# Point mutations in a minibinder against a GNAT family acetyltransferase

The target is a GNAT family acetyltransferase protein from Paenibacillus.

Target sequence: MDIVRLKPSQWLQWRSRLVSFAKRFGDRRLTAGGLHALQHAGDPLQGVASSTITVAIAHEAGKLIGFAFAKEAGEAACVIAVRPEARGHGVGRKLIAELIEACDGSLCCFVACDNAASMQLFFRAGLKAVGLHTGPTGKPTLRFETDGFKKNPDVQQPSLPVKEANAWQSPC

Starting binder sequence: NSMKNIEFVLDEREAFLFMAAVAAQEKETFEEFVKKLPNKEDREILRRLRKKYPELFKMMFEFFKKLFKR

The predicted pose of the binder on its target:
Amino acid sequence: MDIVRLKPSQWLQWRSRLVSFAKRFGDRRLTAGGLHALQHAGDPLQGVASSTITVAIAHEAGKLIGFAFAKEAGEAACVIAVRPEARGHGVGRKLIAELIEACDGSLCCFVACDNAASMQLFFRAGLKAVGLHTGPTGKPTLRFETDGFKKNPDVQQPSLPVKEANAWQSPC
Amino acid sequence: NSMKNIEFVLDEREAFLFMAAVAAQEKETFEEFVKKLPNKEDREILRRLRKKYPELFKMMFEFFKKLFKR
């Protein structure tokens, strides 16, 4: 099994395939906001100087096994999907490690508190739970961060009290 | 409106113990739950977390009640 980062030029070629994969293997945890971010990834974004998209795929013998997607080091979106038969074999952790490396050691993700599998995944990838937010469905949602997370000074913390924040659930 | 600006750091063991303790408060007190835990280190962790992050426990328990009890 190989982990590969997609070049920015490859994202539009892969987008529909990754969206379909996330819908199929998202385990009903893919939020509308996460799906929207995936479907519009690589579109021109007005006024977003730090809109960096990172995509890592896991493949074996030409078969897509899983992928991970982060926008703005996870502040705007963080989506991970792995085939059910490949779960529990460290694929999700390797994908997250690739995202962390691509984001210069800084990654964050928002995980609903009832999503134990995703919480375990992010903890075992080395992140810590450091914030409590209201998710888009009203669920208590934990913010996970890498140690020493460096916030972009041009981006405000998205934990808004009354409006939906972009909260993502990982199917891992 | 109520869930912002709580700062804390939890690792995996702390987070799952915390979530279990919050959920148990519908049926029993925090201390009743802690005393039932078979692992001494788990009991010590929860007591430290309660002292270190009292506002987190209060807000999460209130959130849990609103979300699932209505």

Every structure and every change in binding described here is computed by a prediction model; nothing has been measured in the lab.

Design 1. The first mutation is M to R at position 3 of the binder, in the loop that leads into helix 1. In the parent, here the starting binder, M3 rests against the target's L132. The mutant is a better predicted binder and becomes the new parent. R3 makes only slight contact with the target's H133. Elsewhere, the binder's M19 now reaches the target's M119 and L56 reaches L132, while M60 loses P140 and F63 loses K139. Arginine's charge probably suits a spot with so little burial, but the mixed contact changes don't fully explain the gain.

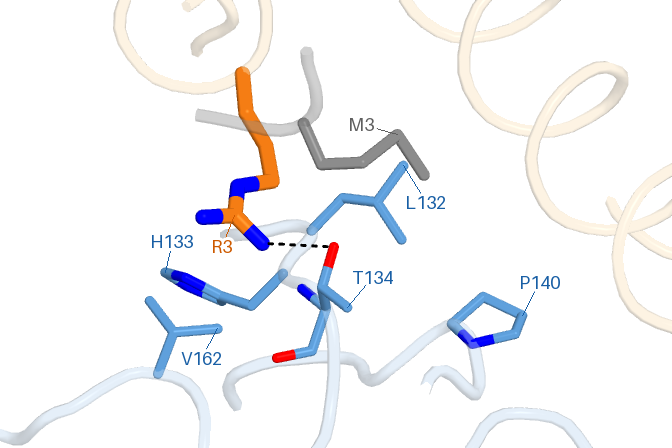
M to R at position 3, with the old side chain in gray, the new one in orange and the target's L132, H133, T134, P140 and V162 in blue. Dashes in these pictures mark polar contacts in a single prediction; the text counts only contacts that most of the models share.

Design 2. Next comes M to E at position 19, in helix 1. In the parent, M19 lies against the target's C113 and M119, a largely nonpolar pair. Predicted binding is greatly reduced, so the parent stays as it was. The model no longer places the binder reliably, so contacts for E19 can't be read. A likely reason is charge: methionine is greasy and flexible, whereas glutamate brings a negative charge to a surface that offers it no obvious partner.

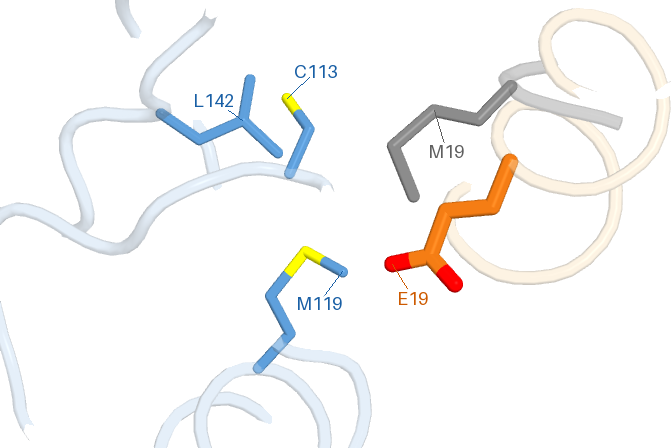
M to E at position 19, laid onto the parent's pose, with the target's C113, M119 and L142.

Design 3. This mutation is D to I at position 11, in the loop just before helix 1. In the parent, D11 sits against the target's K128. An acid beside a lysine looks sensible on paper, although the model shows no salt bridge between them. The I11 mutant is a better predicted binder, and it replaces the parent. I11 touches the same lysine. Lysine has a long hydrocarbon stretch below its charge, and isoleucine can probably use that greasy portion better than aspartate can.

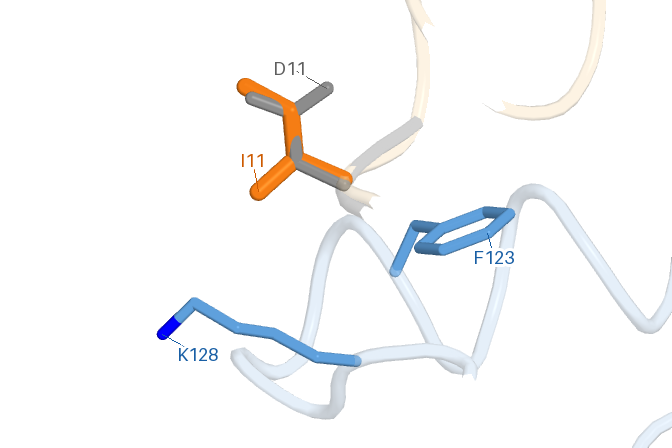
D to I at position 11, with the target's F123 and K128.

Design 4. The mutation is L to H at position 67, near the end of helix 4. In the current parent, L67 has no lasting contact with the target. Predicted binding is unchanged, and the parent is kept. Yet the contacts do change: the H67 side chain hydrogen-bonds to the backbone of the target's G138 and also lies against G138 and P140, while the binder's F68 picks up D114 and P140. Why these additions bring no predicted gain isn't clear from the contacts. It is a useful reminder that a new hydrogen bond doesn't guarantee better binding.

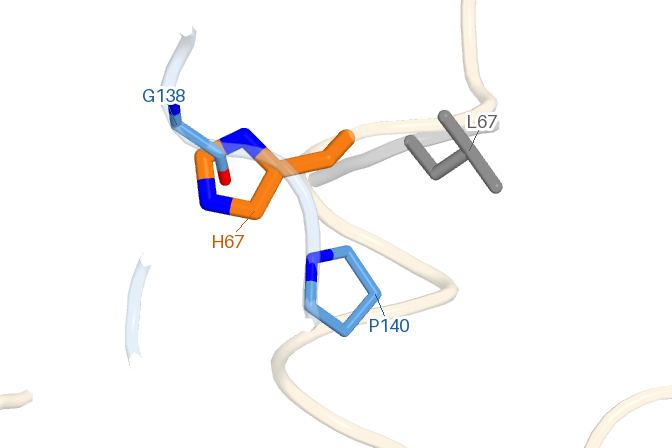
L to H at position 67, with the target's G138 and P140.

Design 5. Here F becomes M at position 63, also in helix 4. In the parent, F63 covers the target's L132, H133 and P140. Predicted binding is improved, and the M63 design is the parent from here on. M63 keeps all three contacts and adds T134. Both side chains are nonpolar, so the difference is more likely one of shape: methionine is slim and flexible, and may settle into this uneven patch more easily than a rigid ring.

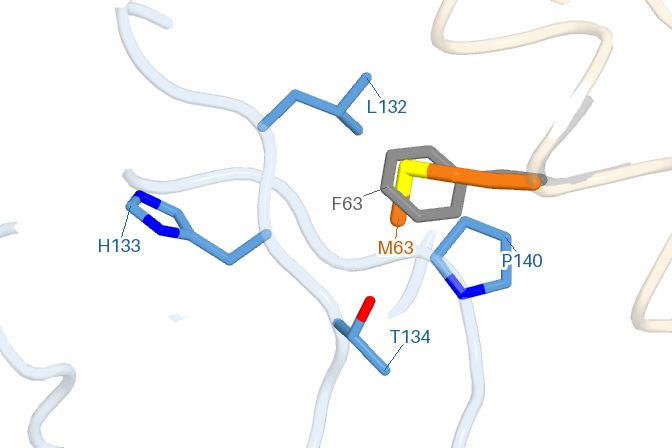
F to M at position 63, with the target's L132, H133, T134 and P140.

Design 6. The mutation is F to L at position 8, in the loop before helix 1. In the parent, F8 lies along a strand of the target, touching A129, V130, G131 and L132. The mutant is a much poorer predicted binder, and the parent is retained. L8 still meets A129, V130 and G131 but no longer L132. Its backbone gains a hydrogen bond with the backbone of V130, and the binder's I6 gains both a backbone hydrogen bond and side-chain contact with L132. M60 also gains C113, while V9 loses K128 and F64 loses C113. Leucine is greasy too, so the likely shortfall is size and the flat aromatic face, which the extra hydrogen bonds don't appear to replace.

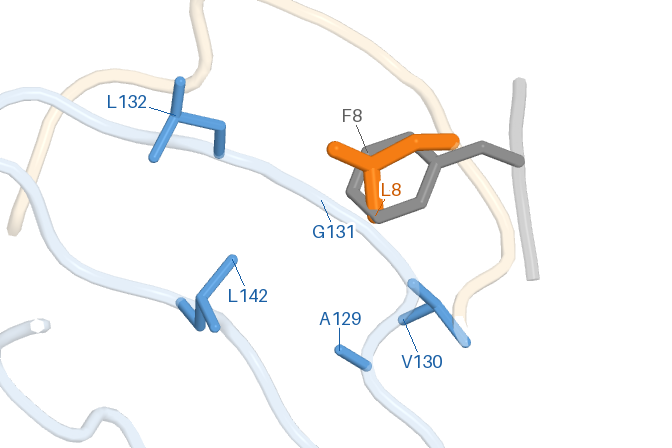
F to L at position 8, with the target's A129, V130, G131, L132 and L142.

Design 7. Position 67 is tested again, this time with L to A. In the present parent, L67 does reach the target, touching K139 and P140. Predicted binding is unchanged, and the parent carries on. A67 keeps P140 but loses K139, and the neighboring F68 of the binder now meets P140 as well. Alanine is much smaller than leucine, so bulk at this position seems to matter little, perhaps partly because F68 covers some of the same proline.

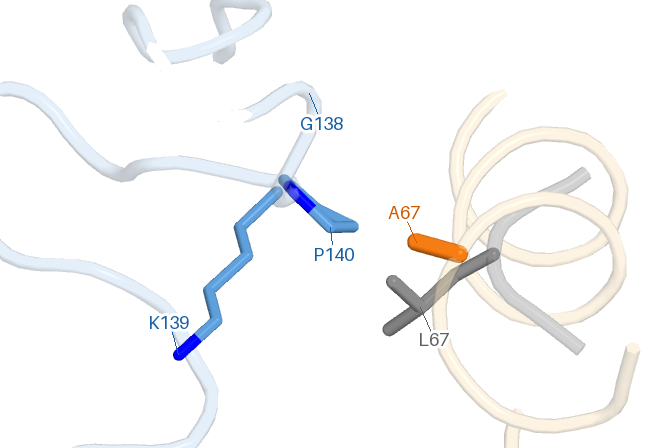
L to A at position 67, with the target's G138, K139 and P140.

Design 8. The mutation is N to F at position 5, in the loop near the start of the chain. N5 makes no lasting contact with the target in the parent. The mutant is a poorer predicted binder, and the parent remains in place. F5 finds no stable target contact either, so the contacts can't account for the loss. One possibility is that a large greasy ring is uncomfortable where the target gives it nothing to rest on.

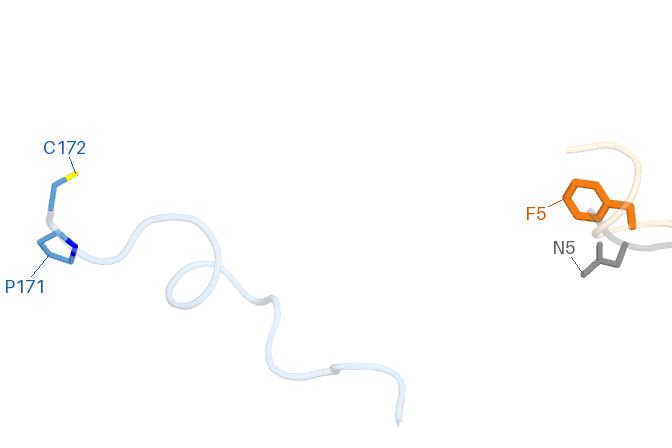
N to F at position 5, with the target's P171 and C172.

Design 9. Here V becomes N at position 9, between F8 and L10 in the same loop. In the parent, V9 sits against the target's K128. Predicted binding is reduced, and V9 stays in the parent. N9 still touches K128, so the list of contacts looks the same. What differs is their character: asparagine is close to valine in size but polar, and it probably gains less from the hydrocarbon part of the lysine.

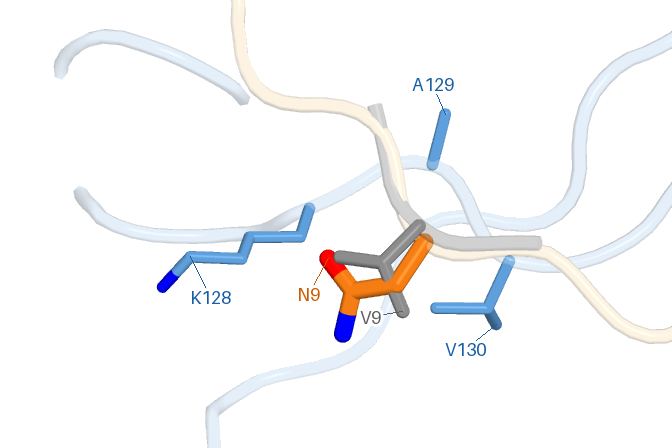
V to N at position 9, with the target's K128, A129 and V130.

Design 10. The mutation is A to I at position 15, in helix 1. The small A15 lies against the target's F123 in the parent. The result is a poorer predicted binder, and the parent is unaltered. I15 actually touches more of the target, adding M119 and L142 to F123, but the binder's E12 no longer rests against R124. The extra bulk may crowd the helix against the target and disturb its neighbor. More contact, in other words, isn't always better contact.

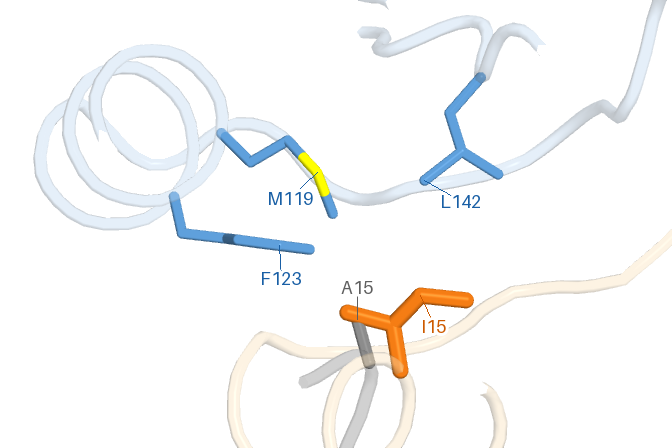
A to I at position 15, with the target's M119, F123 and L142.

Design 11. Position 11 returns with I to V. In the parent, I11 sits against the target's K128. Predicted binding is unchanged, and I11 is kept. V11 touches the same lysine. Valine is slightly smaller than isoleucine but just as nonpolar, so a modest greasy side chain of either size seems to serve here.

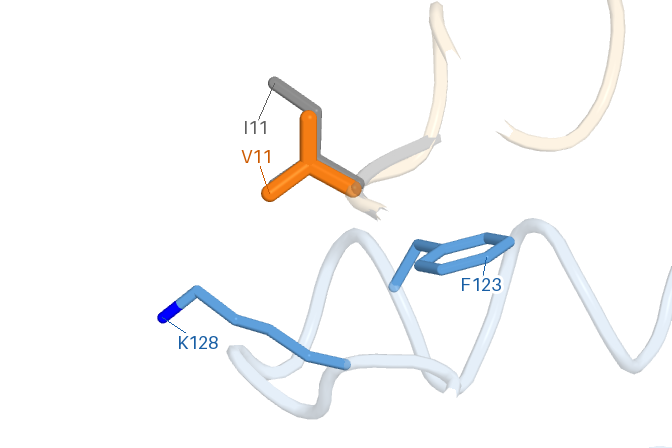
I to V at position 11, with the target's F123 and K128.

Design 12. The mutation is F to K at position 64, in helix 4. F64 touches the target's C113 and P140 in the parent. Predicted binding is reduced, and the parent holds. K64 keeps only a faint contact with P140, and the binder as a whole moves relative to the target. A charged chain can't replace the broad nonpolar face of phenylalanine, which probably helps to hold helix 4 in position.

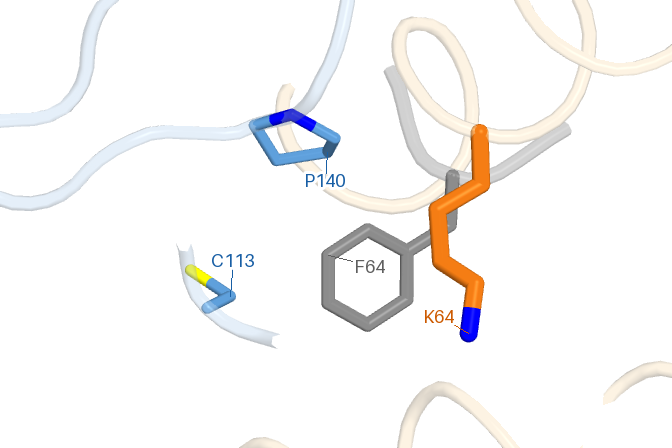
F to K at position 64, with the target's C113 and P140.

Design 13. Position 5 is revisited with N to S. As before, N5 has no lasting contact with the target. Predicted binding is unchanged, and the parent goes forward with N5. S5 touches nothing steadily either. Both residues are small and polar, which fits a position that appears to lie outside the interface.

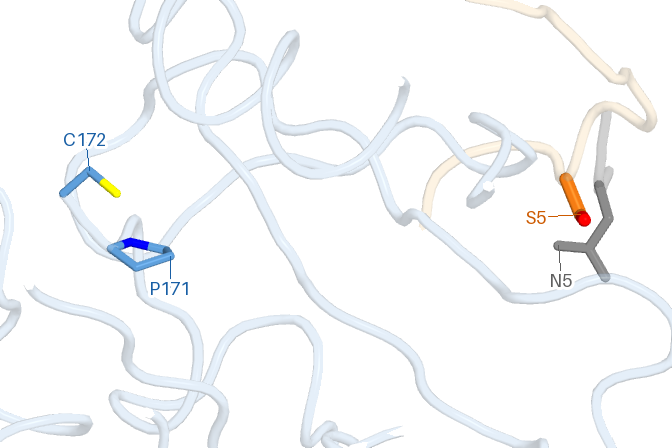
N to S at position 5, with the target's P171 and C172.

Design 14. The mutation is E to R at position 12, in helix 1. In the parent, E12 rests against the target's F123 and R124 and forms a salt bridge with R124. The mutant is a poorer predicted binder, and E12 is retained. R12 still meets F123, but its positive charge now lies close to that of R124. An attraction has been exchanged for a likely repulsion.

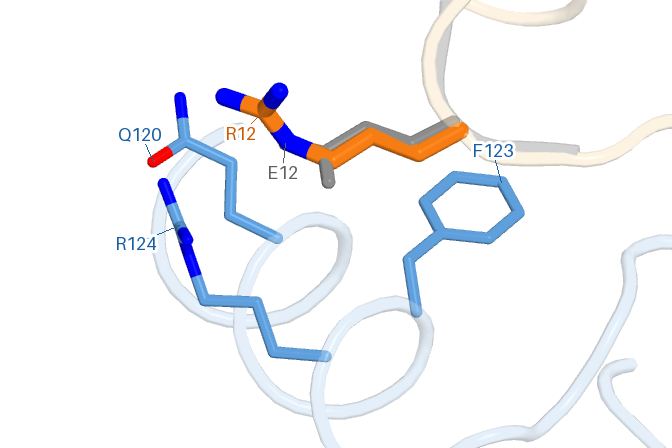
E to R at position 12, with the target's Q120, F123 and R124.

Design 15. The mutation is L to V at position 67. L67 touches the target's K139 and P140 in the parent. Predicted binding is unchanged, and the parent is not replaced. V67 keeps P140 and loses K139, just as alanine did. The contact with K139 therefore seems to add little.

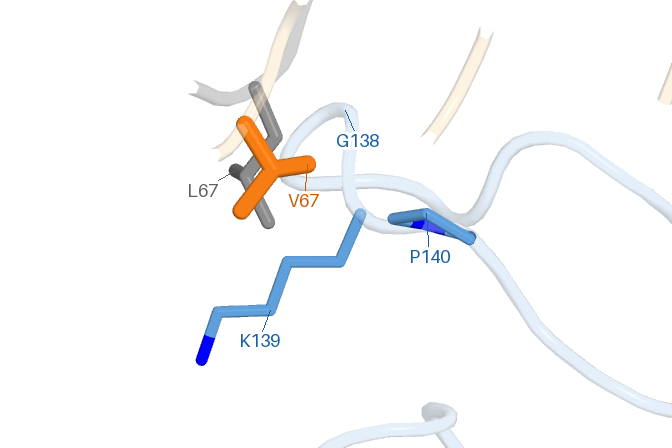
L to V at position 67, with the target's G138, K139 and P140.

The best design is thus the parent that emerged from design 5, carrying R3, I11 and M63. It is a far better predicted binder than the starting sequence, and its modelled interface is confident.

Final binder sequence: NSRKNIEFVLIEREAFLFMAAVAAQEKETFEEFVKKLPNKEDREILRRLRKKYPELFKMMFEMFKKLFKR

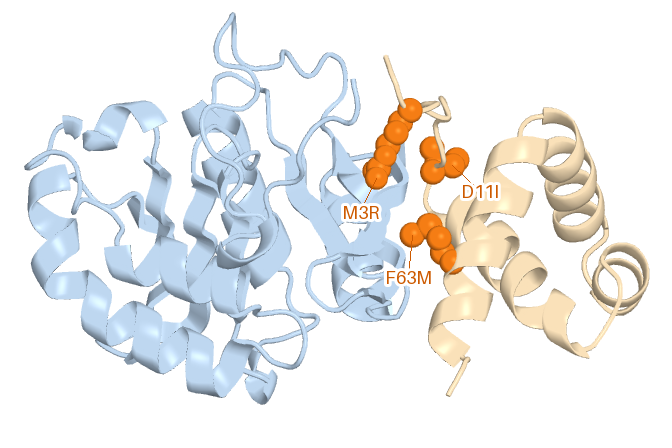
The whole final complex, with the target in pale blue, the binder in pale orange and the side chains that differ from the start, R3, I11 and M63, as orange spheres.

What does this target want from a binder? The predictions favor a mostly nonpolar interface with one well-placed charge pair. In the loop before helix 1, position 8 needs a phenylalanine against the target's A129 to L132 strand; even leucine falls well short. Positions 9 and 11 flank K128 and favor nonpolar side chains: valine over asparagine at 9, and isoleucine or valine at 11, with isoleucine predicted better than aspartate. Between them, L10 makes a backbone hydrogen bond with A129, though no mutation tests it.

On helix 1, position 12 favors a negative charge facing R124, position 15 a small residue beside F123, and position 19 a nonpolar one near C113 and M119. F16 touches A116, M119, Q120 and F123, but it is never varied, so its importance is only presumed. On helix 4, position 63 favors flexible methionine over phenylalanine, and position 64 favors phenylalanine over lysine. Position 67 tolerates leucine, histidine, alanine or valine, so it is a poor place to look for gains.

At the edges, arginine is favored over methionine at position 3, for reasons that remain uncertain, and position 5 accepts small polar residues but not phenylalanine. The things to avoid are charge in the nonpolar patches, a positive charge beside R124, and added bulk where helix 1 already sits close to the target.